The target is a DinB-like domain-containing protein from Saprospira, possibly a single domain of it: MKNKTQKELLQELDRLLRRLSEIVERDFASLSPQQFNWKPSPKSWSIGECLDHLNIISAYYAGPLEQLLKKGRKAKKPKAEYYKAGILGRRFLQSVQLNEDNQLGLKMKSPKAYQPSQSQYVPASIIQPYLAYQEQFRDFLADAQALDINRYKLGIAILPLIKLRLGDMLRFLIYHNERHIVQAQRVQHQAAFPH

The starting binder is a nanobody: QVQLQESGGGLVQAGGSLRLSCAASGRTDGLVVDGWFRQAPGKEREFVTAITVDGSSTNYADSVKGRFTISRDNAKNTAYLQMNSLKPEDTAVYYCAGLSLSFGRGGTITAYWGQGTQVTVSS

Folding the sequences together gives this model.
């Protein structure tokens, strides 16, 4: 089978980020504080907590990604034609791809710094930084078009020994974003969800 | 879901060498890091070394740098620890460890442990 082009991957990821912003605006922006913070169980995340977690992750990676992309543009090396997933990149993607309902509030193994805030209350204003990060990451995807996304690497937040190729990192982060938006949608679709 | 089996431990004179093996079986397609820890009597378990499953990154405790080398054979899902210039203070039970991603569980990382293998370094 033919490998996906770098252009095809980056365009796919860009469309996904746009769709996720649309879902957040359509489904979550008008929720009451009670709805936004409602939890299916004490161990599960609310819609607000899902978005808070995504903002924390985006905040961690935005700086390192920006710096990497600046270095890549200054180096003026040829871009790649094809995306080449590494073994680590494939395994990380598989861990976050949607398959079964995995799992409102299963925050095992995440460091405390990457979990939702301690307050349990998440203001709906957190949607604003979420949407801003989505636009920032779409800019990162556009910048990455000019680079070889198989060459540059970043360490992952929870275990920096593990470094992913730029293409693998972008794919992982954006599918991880989708996973938590779908998790939030499932909260909203629970029978007990306050309407 | 991952089973780890150590082998290669034993008794060796100071200055000698041993090679430990850690074979992984079961659901190994989520493994991302293999490592070794050790525990001497009356002490806490301590980190020795780790390697990513693609071999691209390694890390060593200061006490073993230059003497120990970790490697991996991906076809066999087996990690190796080559221990050279052994010292009496290297005497410990050596545990293989694996970090595995949990599929369909939100990207959690789970640690798996072997049962340990004794390494004894005599003066």
């Amino acid at each position: 089978m033919k490998n996906k082009t770098q252009k095809e991957l980056l365009q796919e990821l860009d469309r996904l980020l746009r769709r996720l912003s649309e879902i957040v605006e359509r489904d979550f922006a008008s929720l009451s504080p009670q709805q936004f913070n409602w939890k299916p169980s004490p161990k599960s995340w609310s819609i607000g907590e899902c978005l808070d977690h995504l903002n924390i992750i985006s905040a961690y990676y935005a700086g390192p990604l920006e710096q990497l992309l600046k270095k890549g543009r200054k180096a003026k090396k040829p871009k790649a034609e094809y995306y080449k997933a590494g073994i680590l990149g494939r395994r990380f993607l598989q861990s976050v791809q949607l398959n079964e309902d995995n799992q409102l509030g299963l925050k095992m193994k995440s460091p405390k710094a990457y979990q939702p805030s301690q307050s349990q209350y998440v203001p709906a204003s957190i949607i604003q930084p979420y949407l801003a990060y989505q636009e920032q990451f779409r800019d990162f995807l556009a910048d990455a078009q000019a680079l070889d996304i198989n060459r540059y690497k970043l360490g992952i937040a929870i275990l920096p020994l593990i470094k992913l190729r730029l293409g693998d990192m972008l794919r992982f982060l954006i599918y991880h974003n989708e996973r938590h938006i779908v998790q939030a949608q499932r909260v909203q679709h629970q029978a007990a969800f306050p309407h | 879901q991952v089973q780890l089996q150590e082998s290669g431990g034993g008794l060796v004179q100071a200055g000698g060498s041993l090679r430990l093996s850690c074979a992984a079986s079961g659901r190994t397609d989520g493994l991302v890091v293999d490592g070794w820890f050790r525990q001497a009597p009356g002490k806490e378990r301590e980190f020795v070394t780790a390697i990513t499953v693609d071999g691209s990154s390694t890390n060593y405790a200061d006490s073993v740098k230059g003497r120990f080398t970790i490697s991996r054979d991906n076809a066999k899902n087996t990690a190796y620890l080559q221990m050279n210039s052994l010292k009496p203070e290297d005497t410990a039970v050596y545990y293989c460890a694996g970090l595995s991603l949990s599929f369909g569980r939100g990207g959690t990382i789970t640690a798996y442990w072997g049962q340990g293998t004794q390494v004894t370094v005599s003066s």

At the starting site, the binder's CDR1 makes backbone hydrogen bonds to target R91 and rests against L88 and F92, all helical residues. CDR2 covers the target's loop residues L161 and I162, while CDR3 reaches its S95, N102, K109 and I158. Numbering runs sequentially along each chain, without an antibody scheme. Every structure and outcome here is computed, and none is measured. Each variant is compared with the baseline, the best design so far.

What happens if CDR2 gives up a single methyl group, with T52S?

Prediction: a large loss. Binder T52 lies against target L161 and I162, and with serine the model cannot place the binder reliably. The contacts alone do not explain so steep a cost on this baseline.

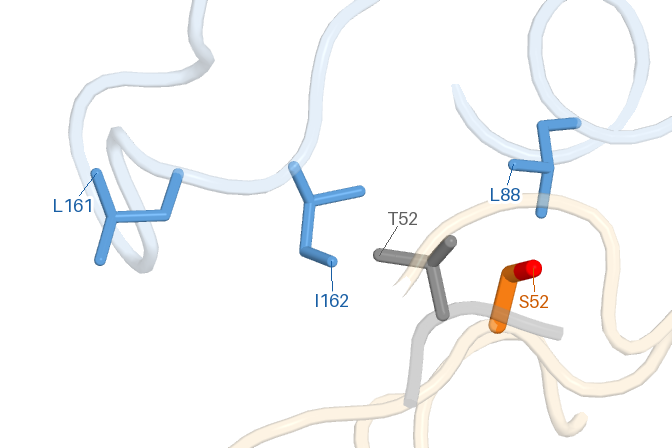
T52S beside target L88, L161 and I162, with the old side chain gray, the new one orange and target residues blue. These views use one predicted model apiece and draw its polar contacts as dashes; the description keeps to bonds found in a majority of the models.

How about T52I together with G107F in CDR3?

Prediction: again the loss is large. Binder G107 shares a backbone hydrogen bond with target S95, and T52 meets L161 and I162. Both edits add hydrophobic bulk, but the variant has no dependable pose, and neither can be blamed alone.

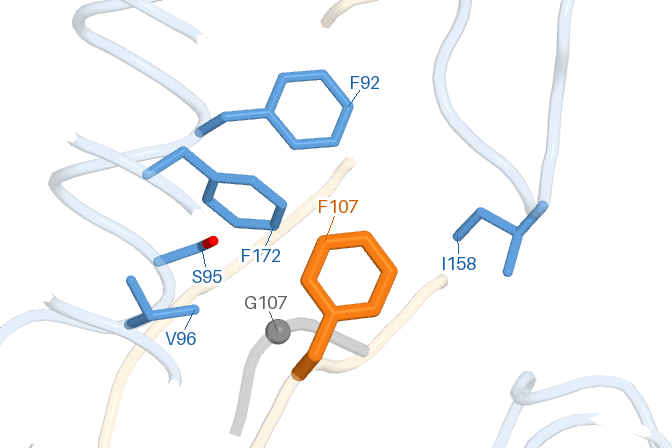
G107F laid onto the earlier pose, near target F92, S95, V96, I158 and F172.

What follows from D29P in CDR1 and S56D in CDR2?

Prediction: a loss. The backbone of binder D29 hydrogen-bonds to target R91, while S56 only grazes K153. Proline restricts the backbone and might disturb that bond, but the new pose is too uncertain to show this or to separate the edits.

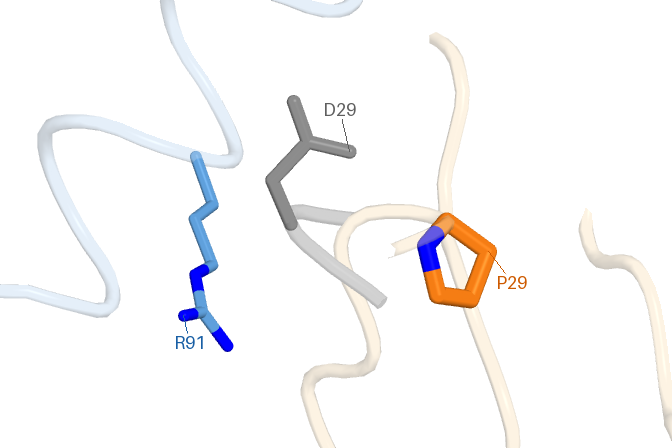
D29P laid onto the earlier pose, beside target R91.

Suppose A50P in CDR2 comes with R105D in CDR3?

Prediction: the pair brings a large loss. Binder A50 is at the fringe of target L161, and R105 rests against N102. The variant's placement is unresolved; a stiffened backbone, the reversed charge or both could be responsible.

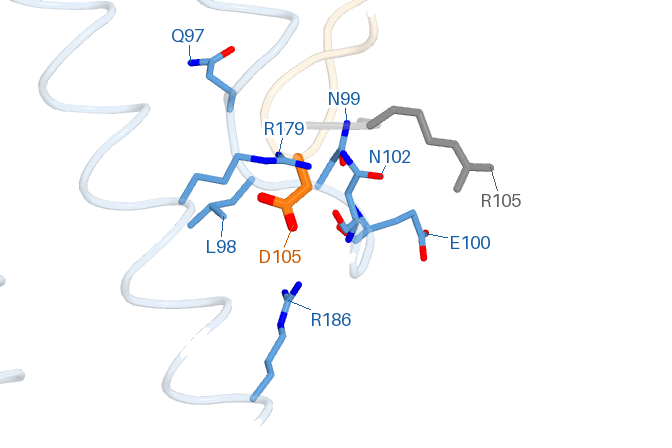
R105D laid onto the earlier pose, near target E100, N102, R179 and R186.

And if R105D is paired with S57D in CDR2?

Prediction: another large loss, with no trustworthy pose. Binder S57 lies against target L161 and hydrogen-bonds to its backbone, a setting that may suit a charged carboxylate poorly. R105D, at the contact with target N102, is common to both losses but is never tested alone.

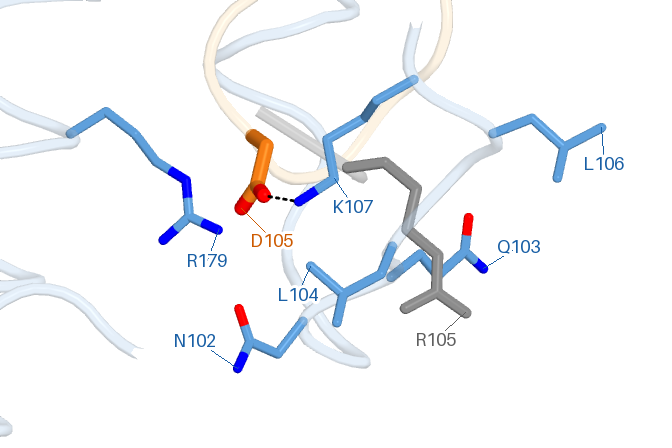
R105D with target N102, L104, K107 and R179.

What if two glycines acquire side chains, through G30I in CDR1 and G104A in CDR3?

Prediction: a gain, and both edits enter the baseline. Binder G30 only skims target R91, whereas I30 settles against L98, a natural hydrophobic partner. Binder position 104 remains lightly engaged, moving from target N102 and R179 to L98, E100, R179, H180 and Q183.

The pose also shifts. Binder T28 gains a backbone hydrogen bond to target R91, D29 hydrogen-bonds to Q94, and V53 leans on R91. The benefit may come from this reseating as a whole, and neither edit earns separate credit.

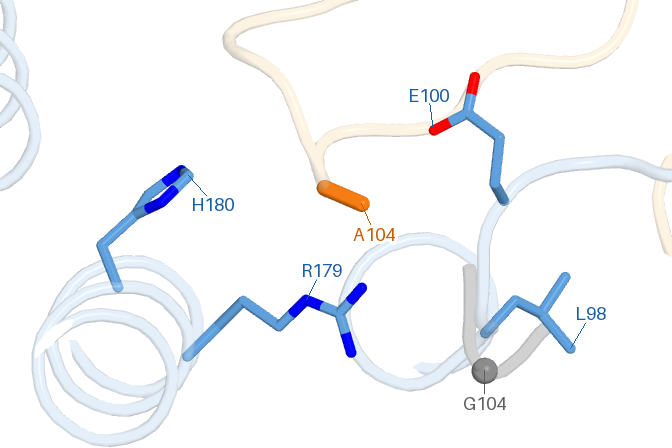
G104A near target L98, E100, R179 and H180, with the old binder laid onto the new pose.

Where do V53R in CDR2 and F103T in CDR3 lead?

Prediction: to a large loss, with the binder's position in doubt. In the baseline, binder V53 contacts target L88 and R91, and F103 sits among F92, S95, V96, I158, F172 and H176. Arginine would bring like charge near R91, and threonine would fill less of that mostly hydrophobic pocket. Either could hurt.

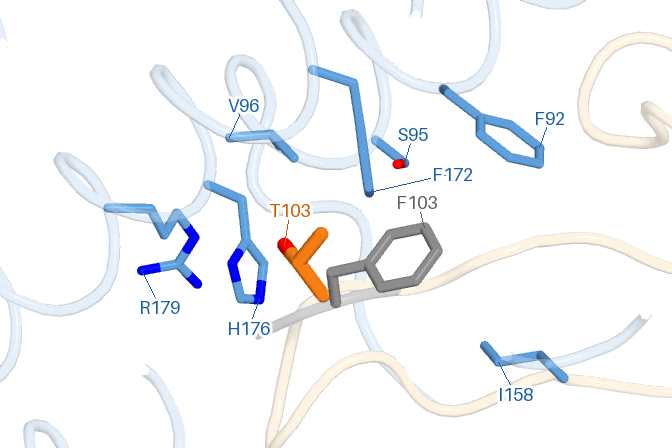
F103T among target F92, V96, I158, F172 and H176.

What does F103E do by itself?

Prediction: it gives a loss. Binder E103 still touches target V96 and H176, adding a hydrogen bond to H176 and a backbone one with S95. However, the ring's contacts with target F92, I158 and F172 disappear. The new polar bonds apparently cannot repay that hydrophobic burial.

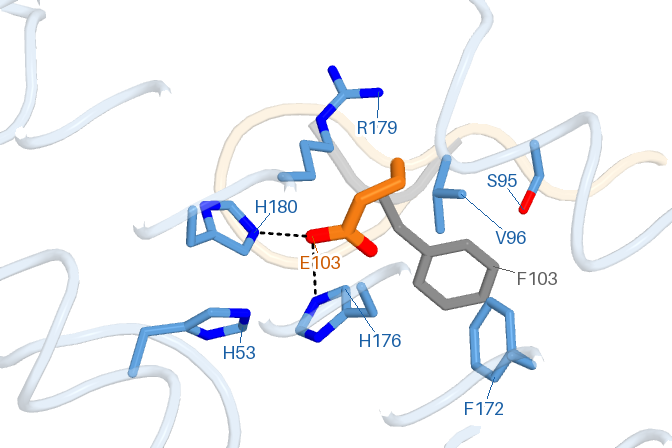
F103E with target S95, V96, F172 and H176.

How does T28N in CDR1 compare?

Prediction: essentially no change, so the baseline stays. The backbone hydrogen bond from binder T28 to target R91 fades to a glancing contact, and binder D29 loses its bond to Q94. These bonds seem to contribute little here.

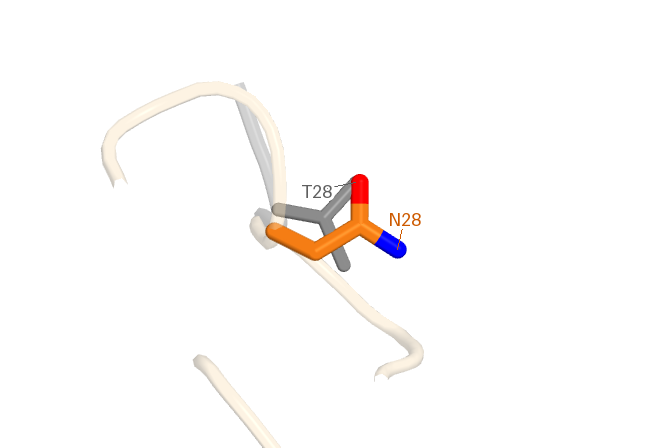
T28N, with no target residue close enough to be drawn.

What about an aromatic ring in CDR2, with T52F?

Prediction: a large loss results. Binder T52 adjoins target L161 and I162, and with phenylalanine no convincing pose emerges. Although those neighbours are hydrophobic, there may be too little room for a ring.

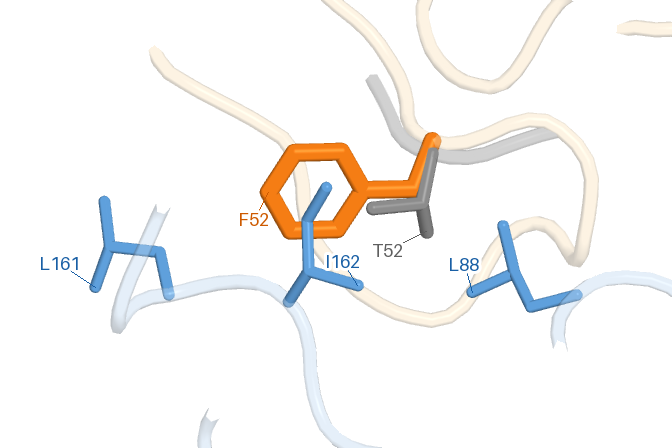
T52F beside target L88, L161 and I162.

And a ring in CDR3, with G107W?

Prediction: a gain, which is carried forward. In the baseline, binder G107 holds target S110 through backbone hydrogen bonds alone. W107 retains a backbone bond to S110, nestles among I57, Y61, Y114, I158, F172, L173 and H176, and hydrogen-bonds to H176. Tryptophan probably suits this pocket because it offers a broad nonpolar face along with a polar NH.

Elsewhere, binder V33 gains contact with target L159, and binder T108 leaves K107. The earlier G107F came with T52I and in a different pose, so it is no clean test of a ring here.

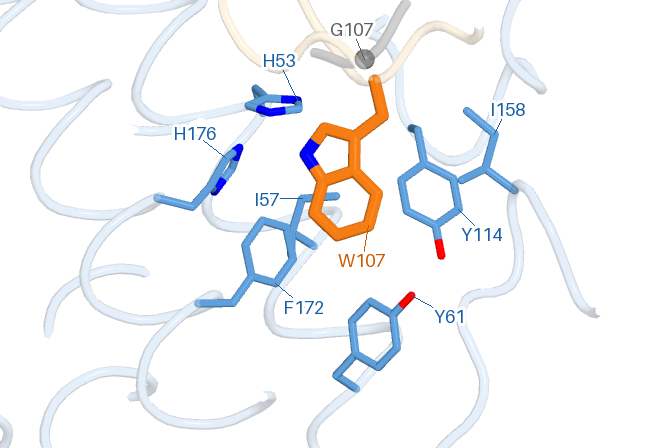
G107W among target I57, Y61, Y114, I158, F172 and H176.

What comes of G106E and I109L, on either side of that tryptophan?

Prediction: the loss is large. Binder G106 only brushes target W45, H53 and Y114, whereas E106 forms a salt bridge with K109 and a hydrogen bond to Q115. Binder L109 keeps the isoleucine's contact and backbone bond with target M108 but loses I158.

Binder F103 also leaves target F92 and S95 while gaining H180, and V33 leaves L159. New backbone bonds from binder D29 to target R91 and from W107 to S110 do not rescue the variant. Lost packing plausibly outweighs the polar additions, though the edits cannot be disentangled.

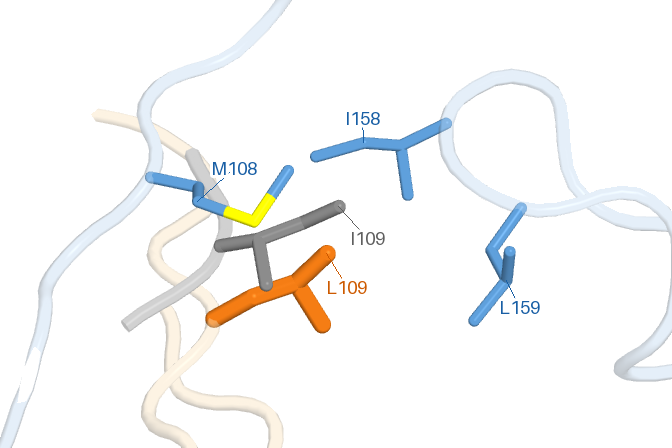
I109L beside target M108, I158 and L159.

How do the CDR2 neighbours T52I and V53Y fare together?

Prediction: they bring a large loss and no reliable pose. Binder T52 now contacts target L88, L161 and I162, and V53 meets L88 and R91. Crowding is a reasonable guess, since every variant that enlarges position 52 fares badly, but V53Y may contribute.

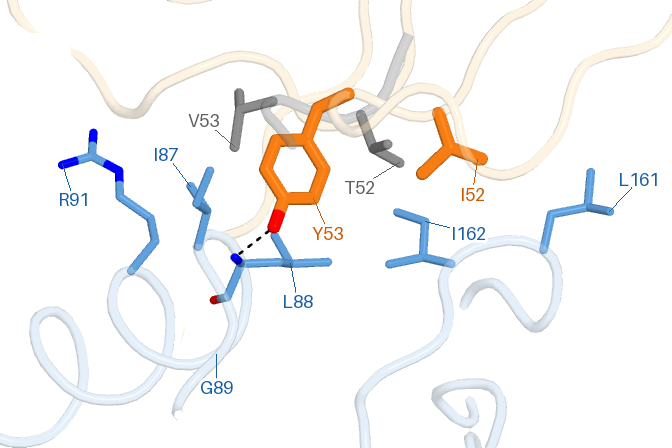
T52I and V53Y near target I87, L88, R91, L161 and I162.

Does it matter if a CDR3 leucine becomes its isomer, with L99I?

Prediction: about level, and the edit is not kept. Binder L99 rests on target L159, which isoleucine scarcely reaches, and binder V33 loses that contact too. Close packing on L159 appears dispensable.

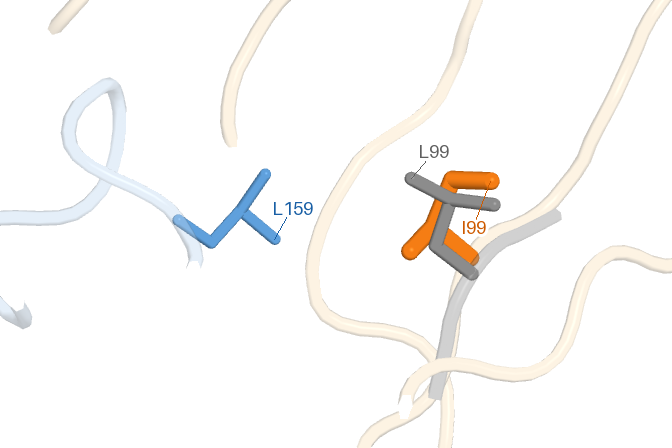
L99I beside target L159.

What of L99P combined with T58V in CDR2?

Prediction: a large loss, leaving the pose undetermined. Binder T58 hardly meets target L161, and L99 lies on L159. Since loosening the L159 contact costs little, proline's effect on the backbone is a likelier suspect, although T58V is not cleared.

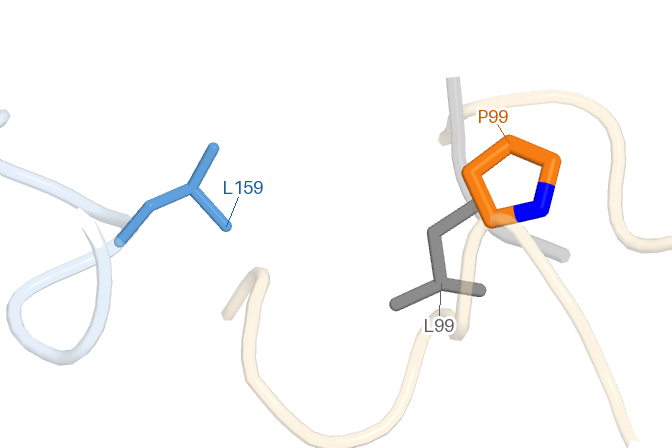
L99P beside target L159.

What happens when T52S returns, accompanied by R105Q?

Prediction: a gain, and both edits are kept. Binder Q105 preserves the arginine's hydrogen bond to the backbone of target K43, and also lies against W45 and hydrogen-bonds to it. A shorter, neutral amide may fit better beside this lysine-bearing loop.

Binder S52 has only light contact with target L88, L161 and I162, where threonine sat closely. The contacts point toward R105Q, but no variant isolates it. T52S, so costly in the starting design, is tolerated in this setting.

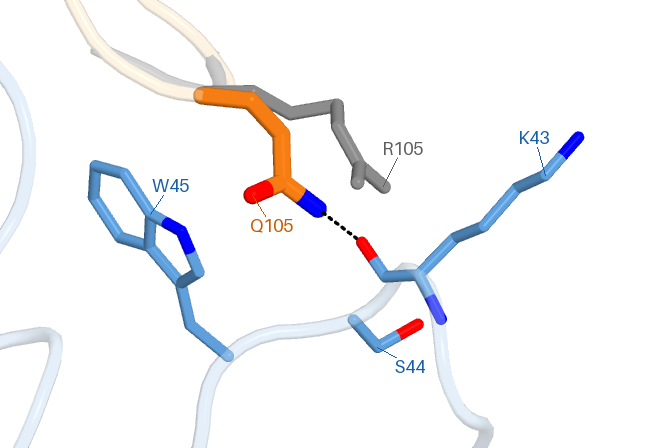
R105Q with target K43, S44 and W45.

The best design overall carries G30I, T52S, G104A, R105Q and G107W. It shows a large predicted gain over the start, and its interface is modelled with confidence: QVQLQESGGGLVQAGGSLRLSCAASGRTDILVVDGWFRQAPGKEREFVTAISVDGSSTNYADSVKGRFTISRDNAKNTAYLQMNSLKPEDTAVYYCAGLSLSFAQGWTITAYWGQGTQVTVSS

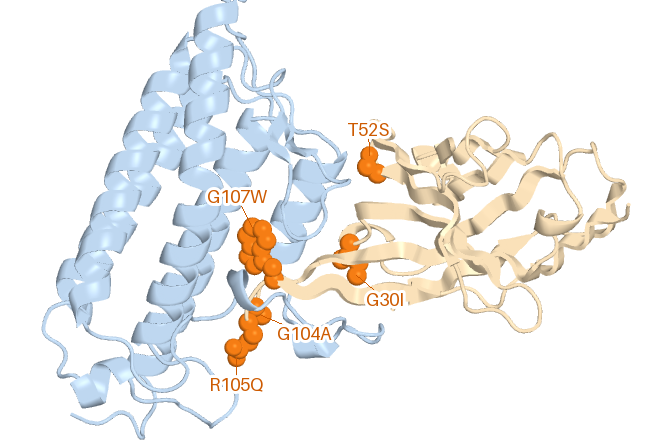
The final complex, with the target pale blue, the binder pale orange and side chains that differ from the start as orange spheres.

What, then, does this target want? The predictions favor aromatic side chains in CDR3: binder F103 against target F92, V96, F172 and H176, and W107 in the pocket lined by I57, Y61, Y114, I158, F172 and L173. With less direct evidence, they favor hydrophobic binder I30 against target L98, a small alanine at binder 104, and neutral, polar Q105 beside target K43 and W45.

Around these, the modelled interface uses binder V32, V33 and V53 to cover the target's hydrophobic surface around L88, L161 and I162. Binder S57 bonds to the backbone of target L161, and I109 and A111 pair with the backbone of target M108 and L106. Binder positions 28 and 99 tolerate the conservative edits tried.

The predictions favor keeping binder position 52 small and avoiding trades of hydrophobic packing for charged contacts. Prolines at binder 29, 50 and 99, aspartate at 57 and 105, and larger residues at 53 also warrant caution, although each appears only alongside another edit.